# Nanobody mutations against the hydrogenase maturation factor HypA

Target, bacterial HypA: MHEGAIIHSIFETAKTIKEKENLKEISKIKIIVGQMHQVVEEIMFMYFDFMKKEYEGFENSELKIENINIKILCNHCGKTSEINEPVFVCPHCGSMETEIIAGNELHIASLEGMQNS

Starting nanobody: QVQLQESGGGLVQPGGSLRLSCAASGGTISGYVMSWVRQAPGEGREWVSSINWNGGKPFYADSVKGRFTIARDNVKNTLYLLMDSLKSDDTAVYYCAKTDVSGGGTATIHWGQGTQVTVSS

Folding the sequences together gives this model.
């Protein structure tokens, strides 16, 4: 499942950060997700709540998701447009000569927790 | 909130013709980019044609140029797609889409329900 693979990757990355920063317990994981990924947040939260039980120090953590809209550049009229779903036409002129310039983001923005002494 | 309802799909032999209609209610198509988008089973969406409000300039995907004609009737609040010389590769659900840029800078897409076009010998 797409969302499950994303959440698994998030926990593996967060586990590495937790160890590197000598953190004991993690309270919050904030991720940035571009709309090109088309994730369903309810499914993301479902996988997060299930999987956090398998990672030491994450049992009481919560997930925060920040969505980033898609931006397209129209090579016909030169305008940029912000869109919340994948679209391959310019909203201003209708040309199909478009380029995606934002909306592919997928990463941990912050990790909050308590340090080991 | 605009509602878009497509019609005119069906089963047709290769080389045949169809006219699709998209009736809009609860909002106007006048002043907006209107599009026809198709989706074959197991495939992503393909933008096949669009028409802008400024002079009604049409755009076509290379796969349909010369065979399809998009038209709009702002008085009847209806979008059309005239499809000629149909091929089996044109088999898909065809959607009408309205692109709205008036609300605060982020474009919004209003999708129709879709109409099935099947080209089969």

The site on HypA comprises a short strand, Glu82 and Ile83, and the loop from Asn84 to Met96, together with Asn69 and His76. It offers hydrophobic side chains, two glutamates and exposed backbone. Numbering is sequential along each chain and follows no antibody scheme.

Every structure and every effect on binding here is computed from a predicted interface, not measured.

## Tyr32Asp/Trp53Ser

Q: What happens when aromatic residues in CDR1 and CDR2 become small and polar?

A: Predicted affinity is higher, and this variant becomes the running best. Binder position 32 has no stable contact before or after, and Ser53 gives up Trp53's packing against target His92. The contacts do not explain the gain.

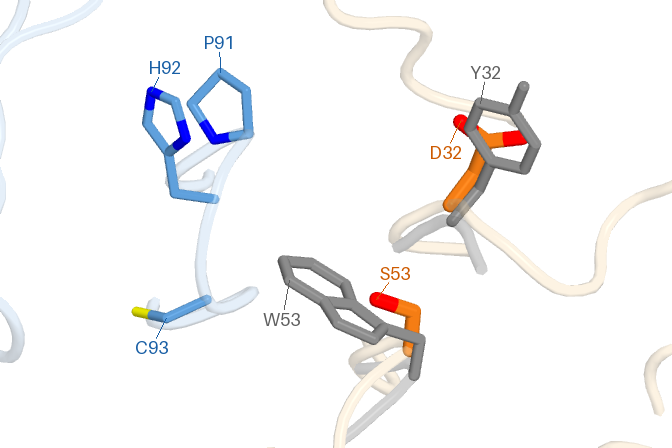
Tyr32Asp/Trp53Ser with target Pro91, His92 and Cys93; old side chains are gray, new ones orange and target residues blue. Throughout, dashed lines are the polar contacts of just the one model drawn; the text counts only contacts that most of the models share.

## Val101Ala/Thr106Leu

Q: Suppose CDR3 trims a valine and exchanges a threonine for leucine?

A: The pair is predicted to boost binding and is carried forward. Thr106 only grazes target Asn69 and Glu82, whereas Leu106 rests against both, plus Ile83 and Asn84. Ala101 keeps target Pro91 and adds His92. Leucine's larger nonpolar surface plausibly helps, though neither mutation is tested alone.

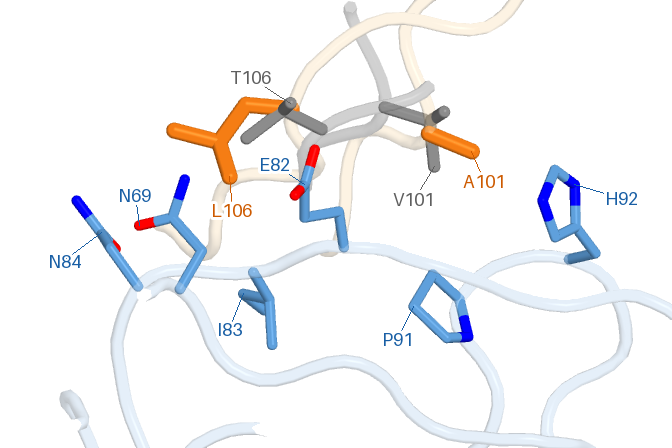
Val101Ala/Thr106Leu with target Asn69, Glu82 to Asn84, Pro91 and His92.

## Ile109Ala

Q: What does shortening this CDR3 side chain to a methyl group do?

A: Predicted affinity is far lower. Ile109 lies against target Ile83, Glu85 and Val87; with alanine, the nanobody cannot be placed reliably. A methyl group is probably too short to cover this largely hydrophobic patch.

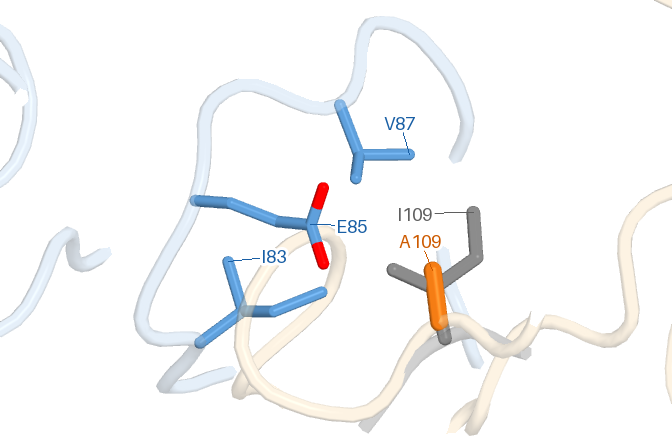
Ile109Ala laid onto the earlier pose, with target Ile83, Glu85 and Val87.

## Asn52Ser/Thr99Trp

Q: How does a smaller residue in CDR2 combine with a much larger one in CDR3?

A: Together they are predicted to diminish binding. Trp99 adds target Ile83, Val87 and Val89 to threonine's contact with Pro91, but Ser52 loses the hydrogen bond to target Cys93's backbone. Binder Ala101 and Ala107 also lose packing, so either mutation could be responsible.

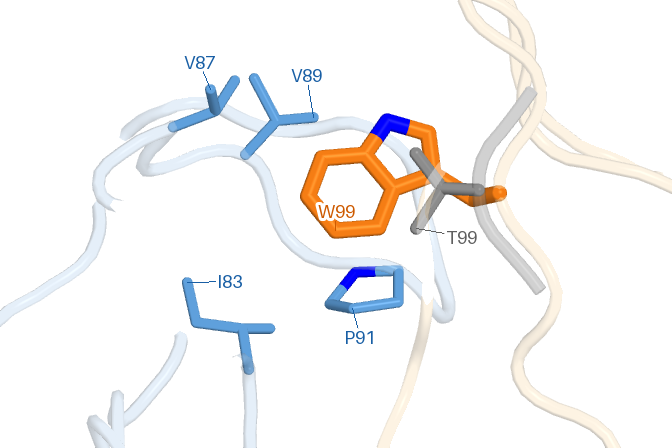
Thr99Trp with target Ile83, Val87, Val89 and Pro91.

## Phe59Asn/Thr99Tyr

Q: What if CDR2 loses a ring while CDR3 gains one?

A: Predicted affinity is about the same, so the running best stays. Phe59's packing against target His76, Gly94 and Ser95 gives way to a hydrogen bond with Gly94's backbone and contact with Met96. Tyr99 adds target Val87 and Val89. Gains and losses may cancel.

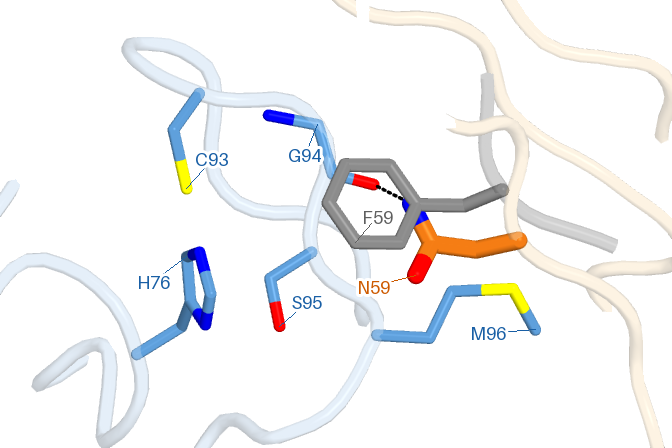
Phe59Asn with target His76 and Cys93 to Met96.

## Ile109Leu

Q: Does it matter where this CDR3 side chain branches?

A: It appears so: predicted affinity is lower. Leu109 retains target Glu85 and Val87 but loses Ile83, as does binder Ala107. A new salt bridge from binder Arg45 to target Glu85 does not compensate, suggesting that shape matters here alongside hydrophobicity.

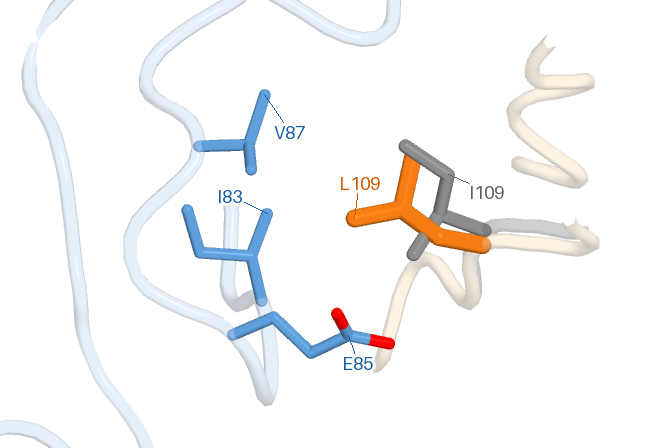
Ile109Leu with target Ile83, Glu85 and Val87.

## Ser50His/Ile109Arg

Q: What follows from histidine in CDR2 and arginine in CDR3?

A: The pair is predicted to diminish binding sharply, and no dependable pose emerges. In the running best, little Ser50 hydrogen-bonds to target Gly94's backbone. A ring may crowd that spot, while Arg109 would bring charge between target Ile83 and Val87.

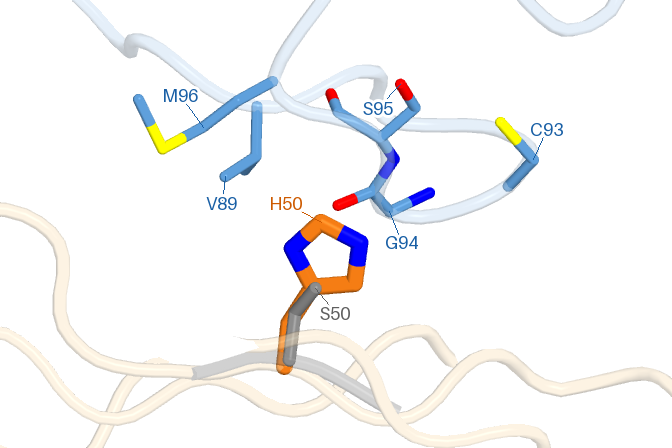
Ser50His laid onto the earlier pose, with target Val89 and Cys93 to Met96.

## Val33Trp/Gly105Lys

Q: And if a CDR1 valine and a CDR3 glycine both grow?

A: Predicted affinity is much lower, with the nanobody's placement uncertain. Val33 sits against target Cys93 and Gly94, where tryptophan may not fit. Gly105 only brushes target Glu82, but its flexibility could matter to CDR3.

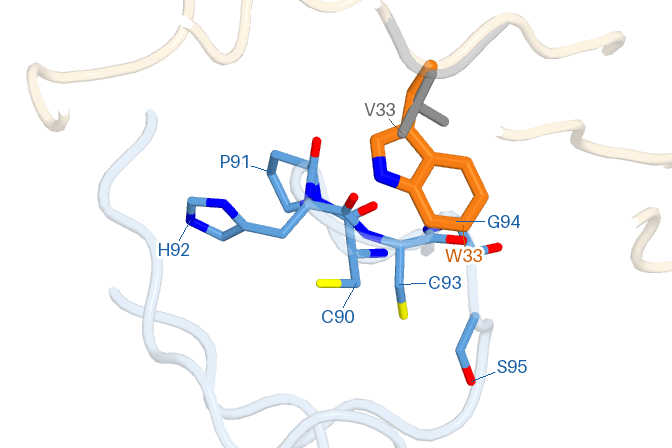
Val33Trp laid onto the earlier pose, with target Cys90 to Ser95.

## Ser35Pro/Leu106Tyr

Q: How do proline in CDR1 and tyrosine in CDR3 fare?

A: They are predicted to diminish binding greatly. Tyr106 keeps target Glu82 but loses Asn69, Ile83 and Asn84. Pro35, like serine, hardly reaches target Val89, though it might disturb the nanobody's fold by removing a backbone hydrogen-bond donor.

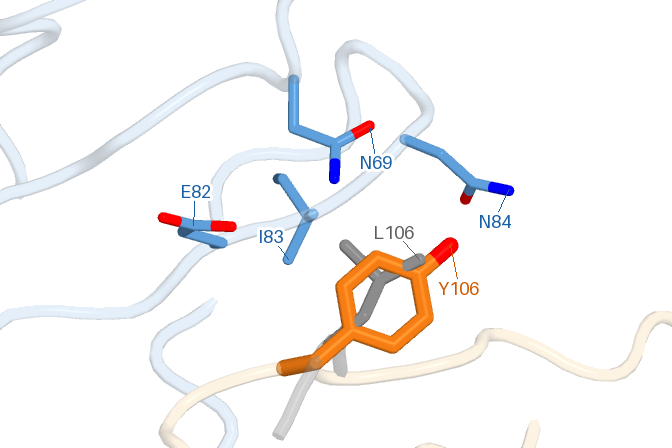
Leu106Tyr with target Asn69 and Glu82 to Asn84.

## Asn52Phe/Leu106Asn

Q: Suppose a polar CDR2 residue turns hydrophobic, and a hydrophobic CDR3 residue turns polar?

A: This variant has far lower predicted affinity and no trustworthy pose. Phenylalanine cannot reproduce Asn52's hydrogen bond to target Cys93, and Asn106 offers less nonpolar surface to the area around target Ile83. Both may contribute.

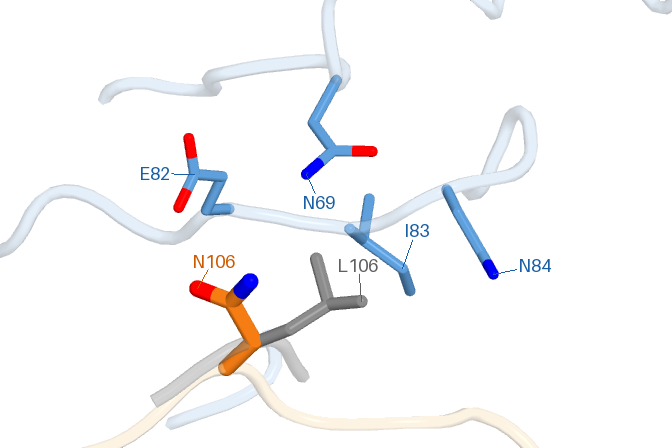
Leu106Asn laid onto the earlier pose, with target Asn69 and Glu82 to Asn84.

## Thr99Ile/Ala107Trp

Q: What does more hydrophobic bulk in CDR3 do?

A: Predicted affinity is essentially unchanged, and neither mutation is kept. Ile99 meets target Pro91, as threonine does. Trp107 preserves the backbone hydrogen bond with target Glu82 and adds Ser81 and His92. However, binder Ala101 loses target Pro91 and His92, perhaps offsetting that gain.

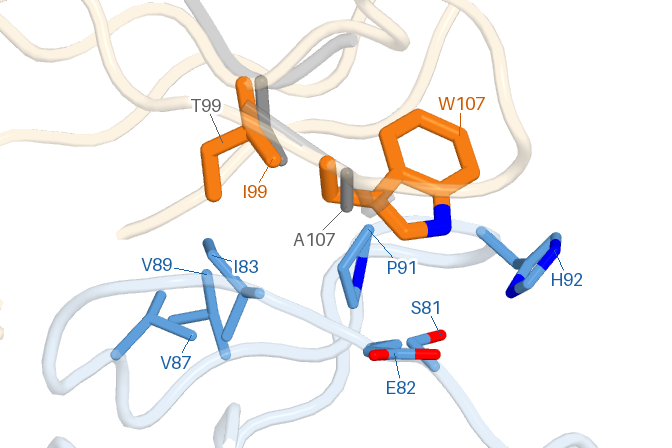
Thr99Ile/Ala107Trp with target Ser81 to Ile83, Val87, Val89, Pro91 and His92.

## Ala107Trp/Thr108Leu

Q: What about the same tryptophan with leucine next door?

A: Predicted affinity is far lower. The nanobody adopts another pose, with Trp107 leaving the target's Glu82 strand for target Ile10, Thr13 and Leu106 to Ile108. Binder Thr108 skims target Ile83, while Leu108 finds no lasting partner. Since the previous variant tolerates Trp107, suspicion falls on Leu108 or the combination.

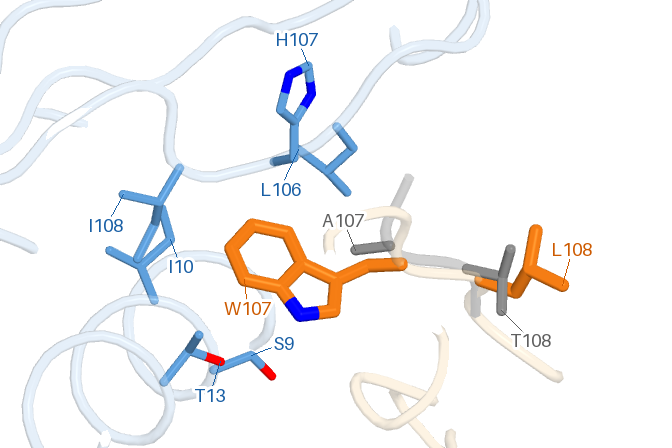
Ala107Trp/Thr108Leu, the old binder laid onto the new pose, with target Ile10, Thr13 and Leu106 to Ile108.

## Val33Pro/Leu106Tyr

Q: How does Tyr106 fare with proline at a different CDR1 position?

A: This pair, too, is predicted to diminish binding severely, leaving the pose unresolved. Proline may distort CDR1 where Val33 meets target Cys93 and Gly94, and tyrosine may again fail to replace leucine's packing.

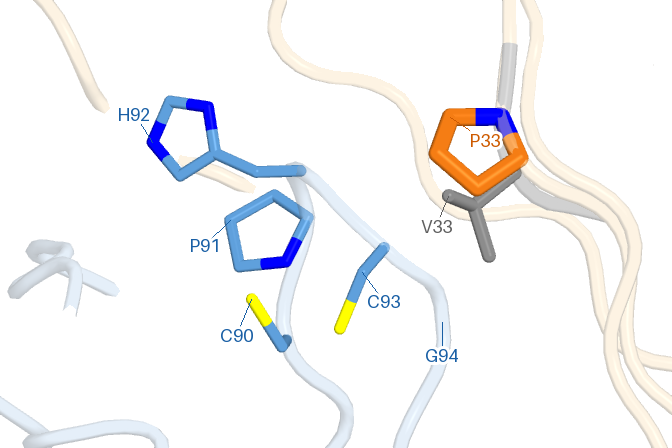
Val33Pro with target Cys90 to Gly94.

## Ile109Arg

Q: What does this CDR3 arginine do by itself?

A: It makes predicted affinity much lower. The pose shifts, and Arg109 hydrogen-bonds to target Thr98 instead of covering Ile83, Glu85 and Val87. Binder Ala101, Leu106 and Ala107 lose contacts too. A nearby glutamate is apparently not enough to make this patch suit a positive charge.

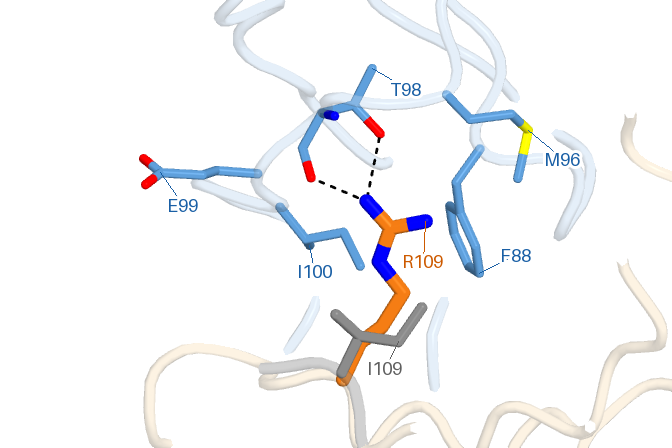
Ile109Arg, the old binder laid onto the new pose, with target Phe88, Met96 and Thr98 to Ile100.

## Asn52Met/Ile109Asn

Q: What if methionine enters CDR2 while binder position 109 becomes polar but uncharged?

A: Predicted affinity is again far lower, and no convincing pose is found. Methionine cannot donate Asn52's hydrogen bond to target Cys93, and an amide probably suits target Ile83 and Val87 poorly.

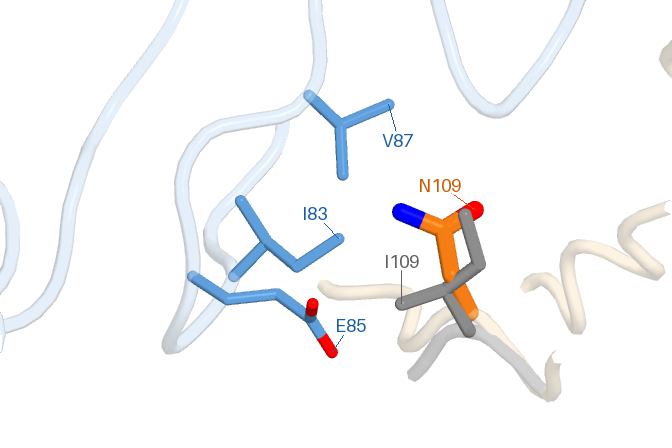
Ile109Asn laid onto the earlier pose, with target Ile83, Glu85 and Val87.

## Ala101Thr/Leu106His

Q: How does the interface respond to a more polar CDR3?

A: These mutations are predicted to diminish binding. Thr101 preserves alanine's contacts with target Pro91 and His92, but His106 merely grazes target Asn69 and Glu82, losing Ile83 and Asn84. That lost packing is the likelier cause.

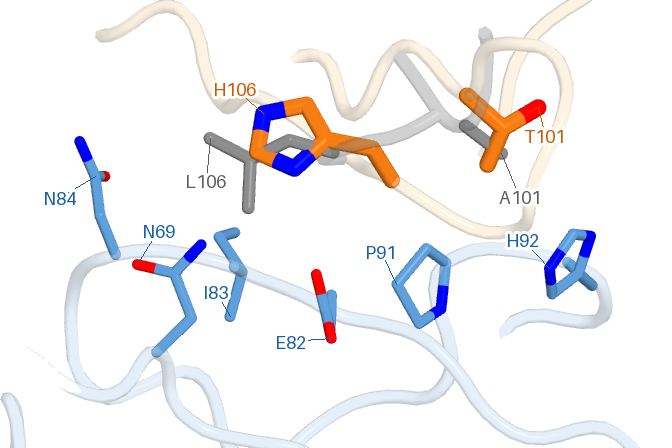
Ala101Thr/Leu106His with target Asn69, Glu82 to Asn84, Pro91 and His92.

## Thr99Phe/Leu106His

Q: And if that histidine comes with phenylalanine at the base of CDR3?

A: Predicted affinity is roughly level with the running best, which stays. His106 trades leucine's broad packing for contact and a hydrogen bond with target Glu82. Phe99 adds target Val87 and Val89, and binder Arg45 and Gly105 gain polar contacts, possibly making up the difference.

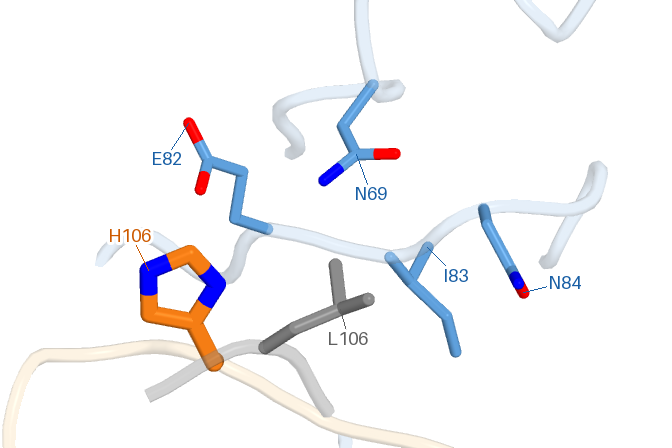
Leu106His with target Asn69 and Glu82 to Asn84.

## Thr99Leu

Q: What does leucine alone do at the base of CDR3?

A: It is predicted to boost binding and joins the running best. Leu99 keeps target Pro91 and adds Val89, while binder Val33 gains Pro91 and binder Ser50 gains Val89. Leucine probably fits these nonpolar target residues better than the shorter, polar threonine does.

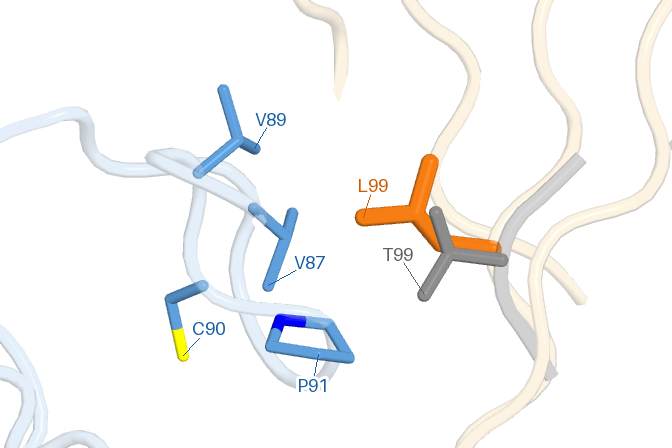
Thr99Leu with target Val87 and Val89 to Pro91.

## Tyr32Asp/Trp53Ser/Thr99Leu/Val101Ala/Thr106Leu

The overall best design: QVQLQESGGGLVQPGGSLRLSCAASGGTISGDVMSWVRQAPGEGREWVSSINSNGGKPFYADSVKGRFTIARDNVKNTLYLLMDSLKSDDTAVYYCAKLDASGGGLATIHWGQGTQVTVSS

Its predicted affinity is far higher than the starting nanobody's, though its interface is modelled with only moderate confidence.

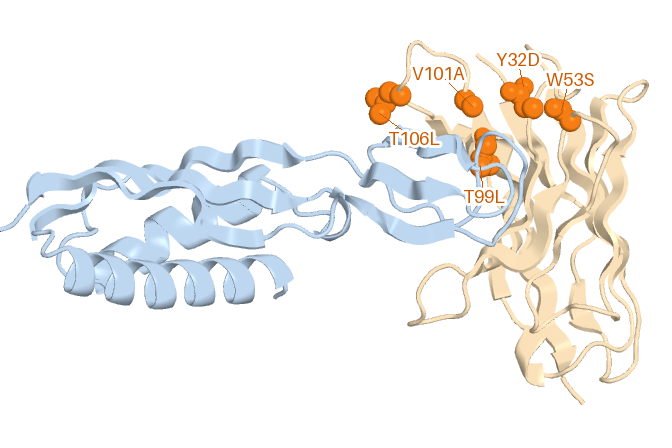
The final complex, with HypA pale blue, the nanobody pale orange and mutated side chains as orange spheres.

## What HypA wants from a binder

The predictions favor medium-sized aliphatic side chains in CDR3: Ile109 across target Ile83, Glu85 and Val87; Leu106 against target Asn69, Glu82 and Ile83; and Leu99 on target Val89 and Pro91. Binder position 107 pairs its backbone with target Glu82, and Ala101 meets target Pro91 and His92.

Around target Cys93 and Gly94, the favored design keeps compact Val33, Ser50 and Asn52, although none is mutated alone and Asn52 ends up packing without its hydrogen bond. Binder Phe59 covers target His76, Gly94 and Ser95. In the unvaried framework, Trp47 covers target Val87 to Val89, and Trp111 hydrogen-bonds to target Glu85.

The predictions argue most clearly against replacing binder Ile109, even with leucine. Paired mutations also suggest avoiding CDR1 prolines, bulk at binder positions 33, 50 and 52, and polar or aromatic replacements for Leu106, although histidine breaks even alongside Phe99.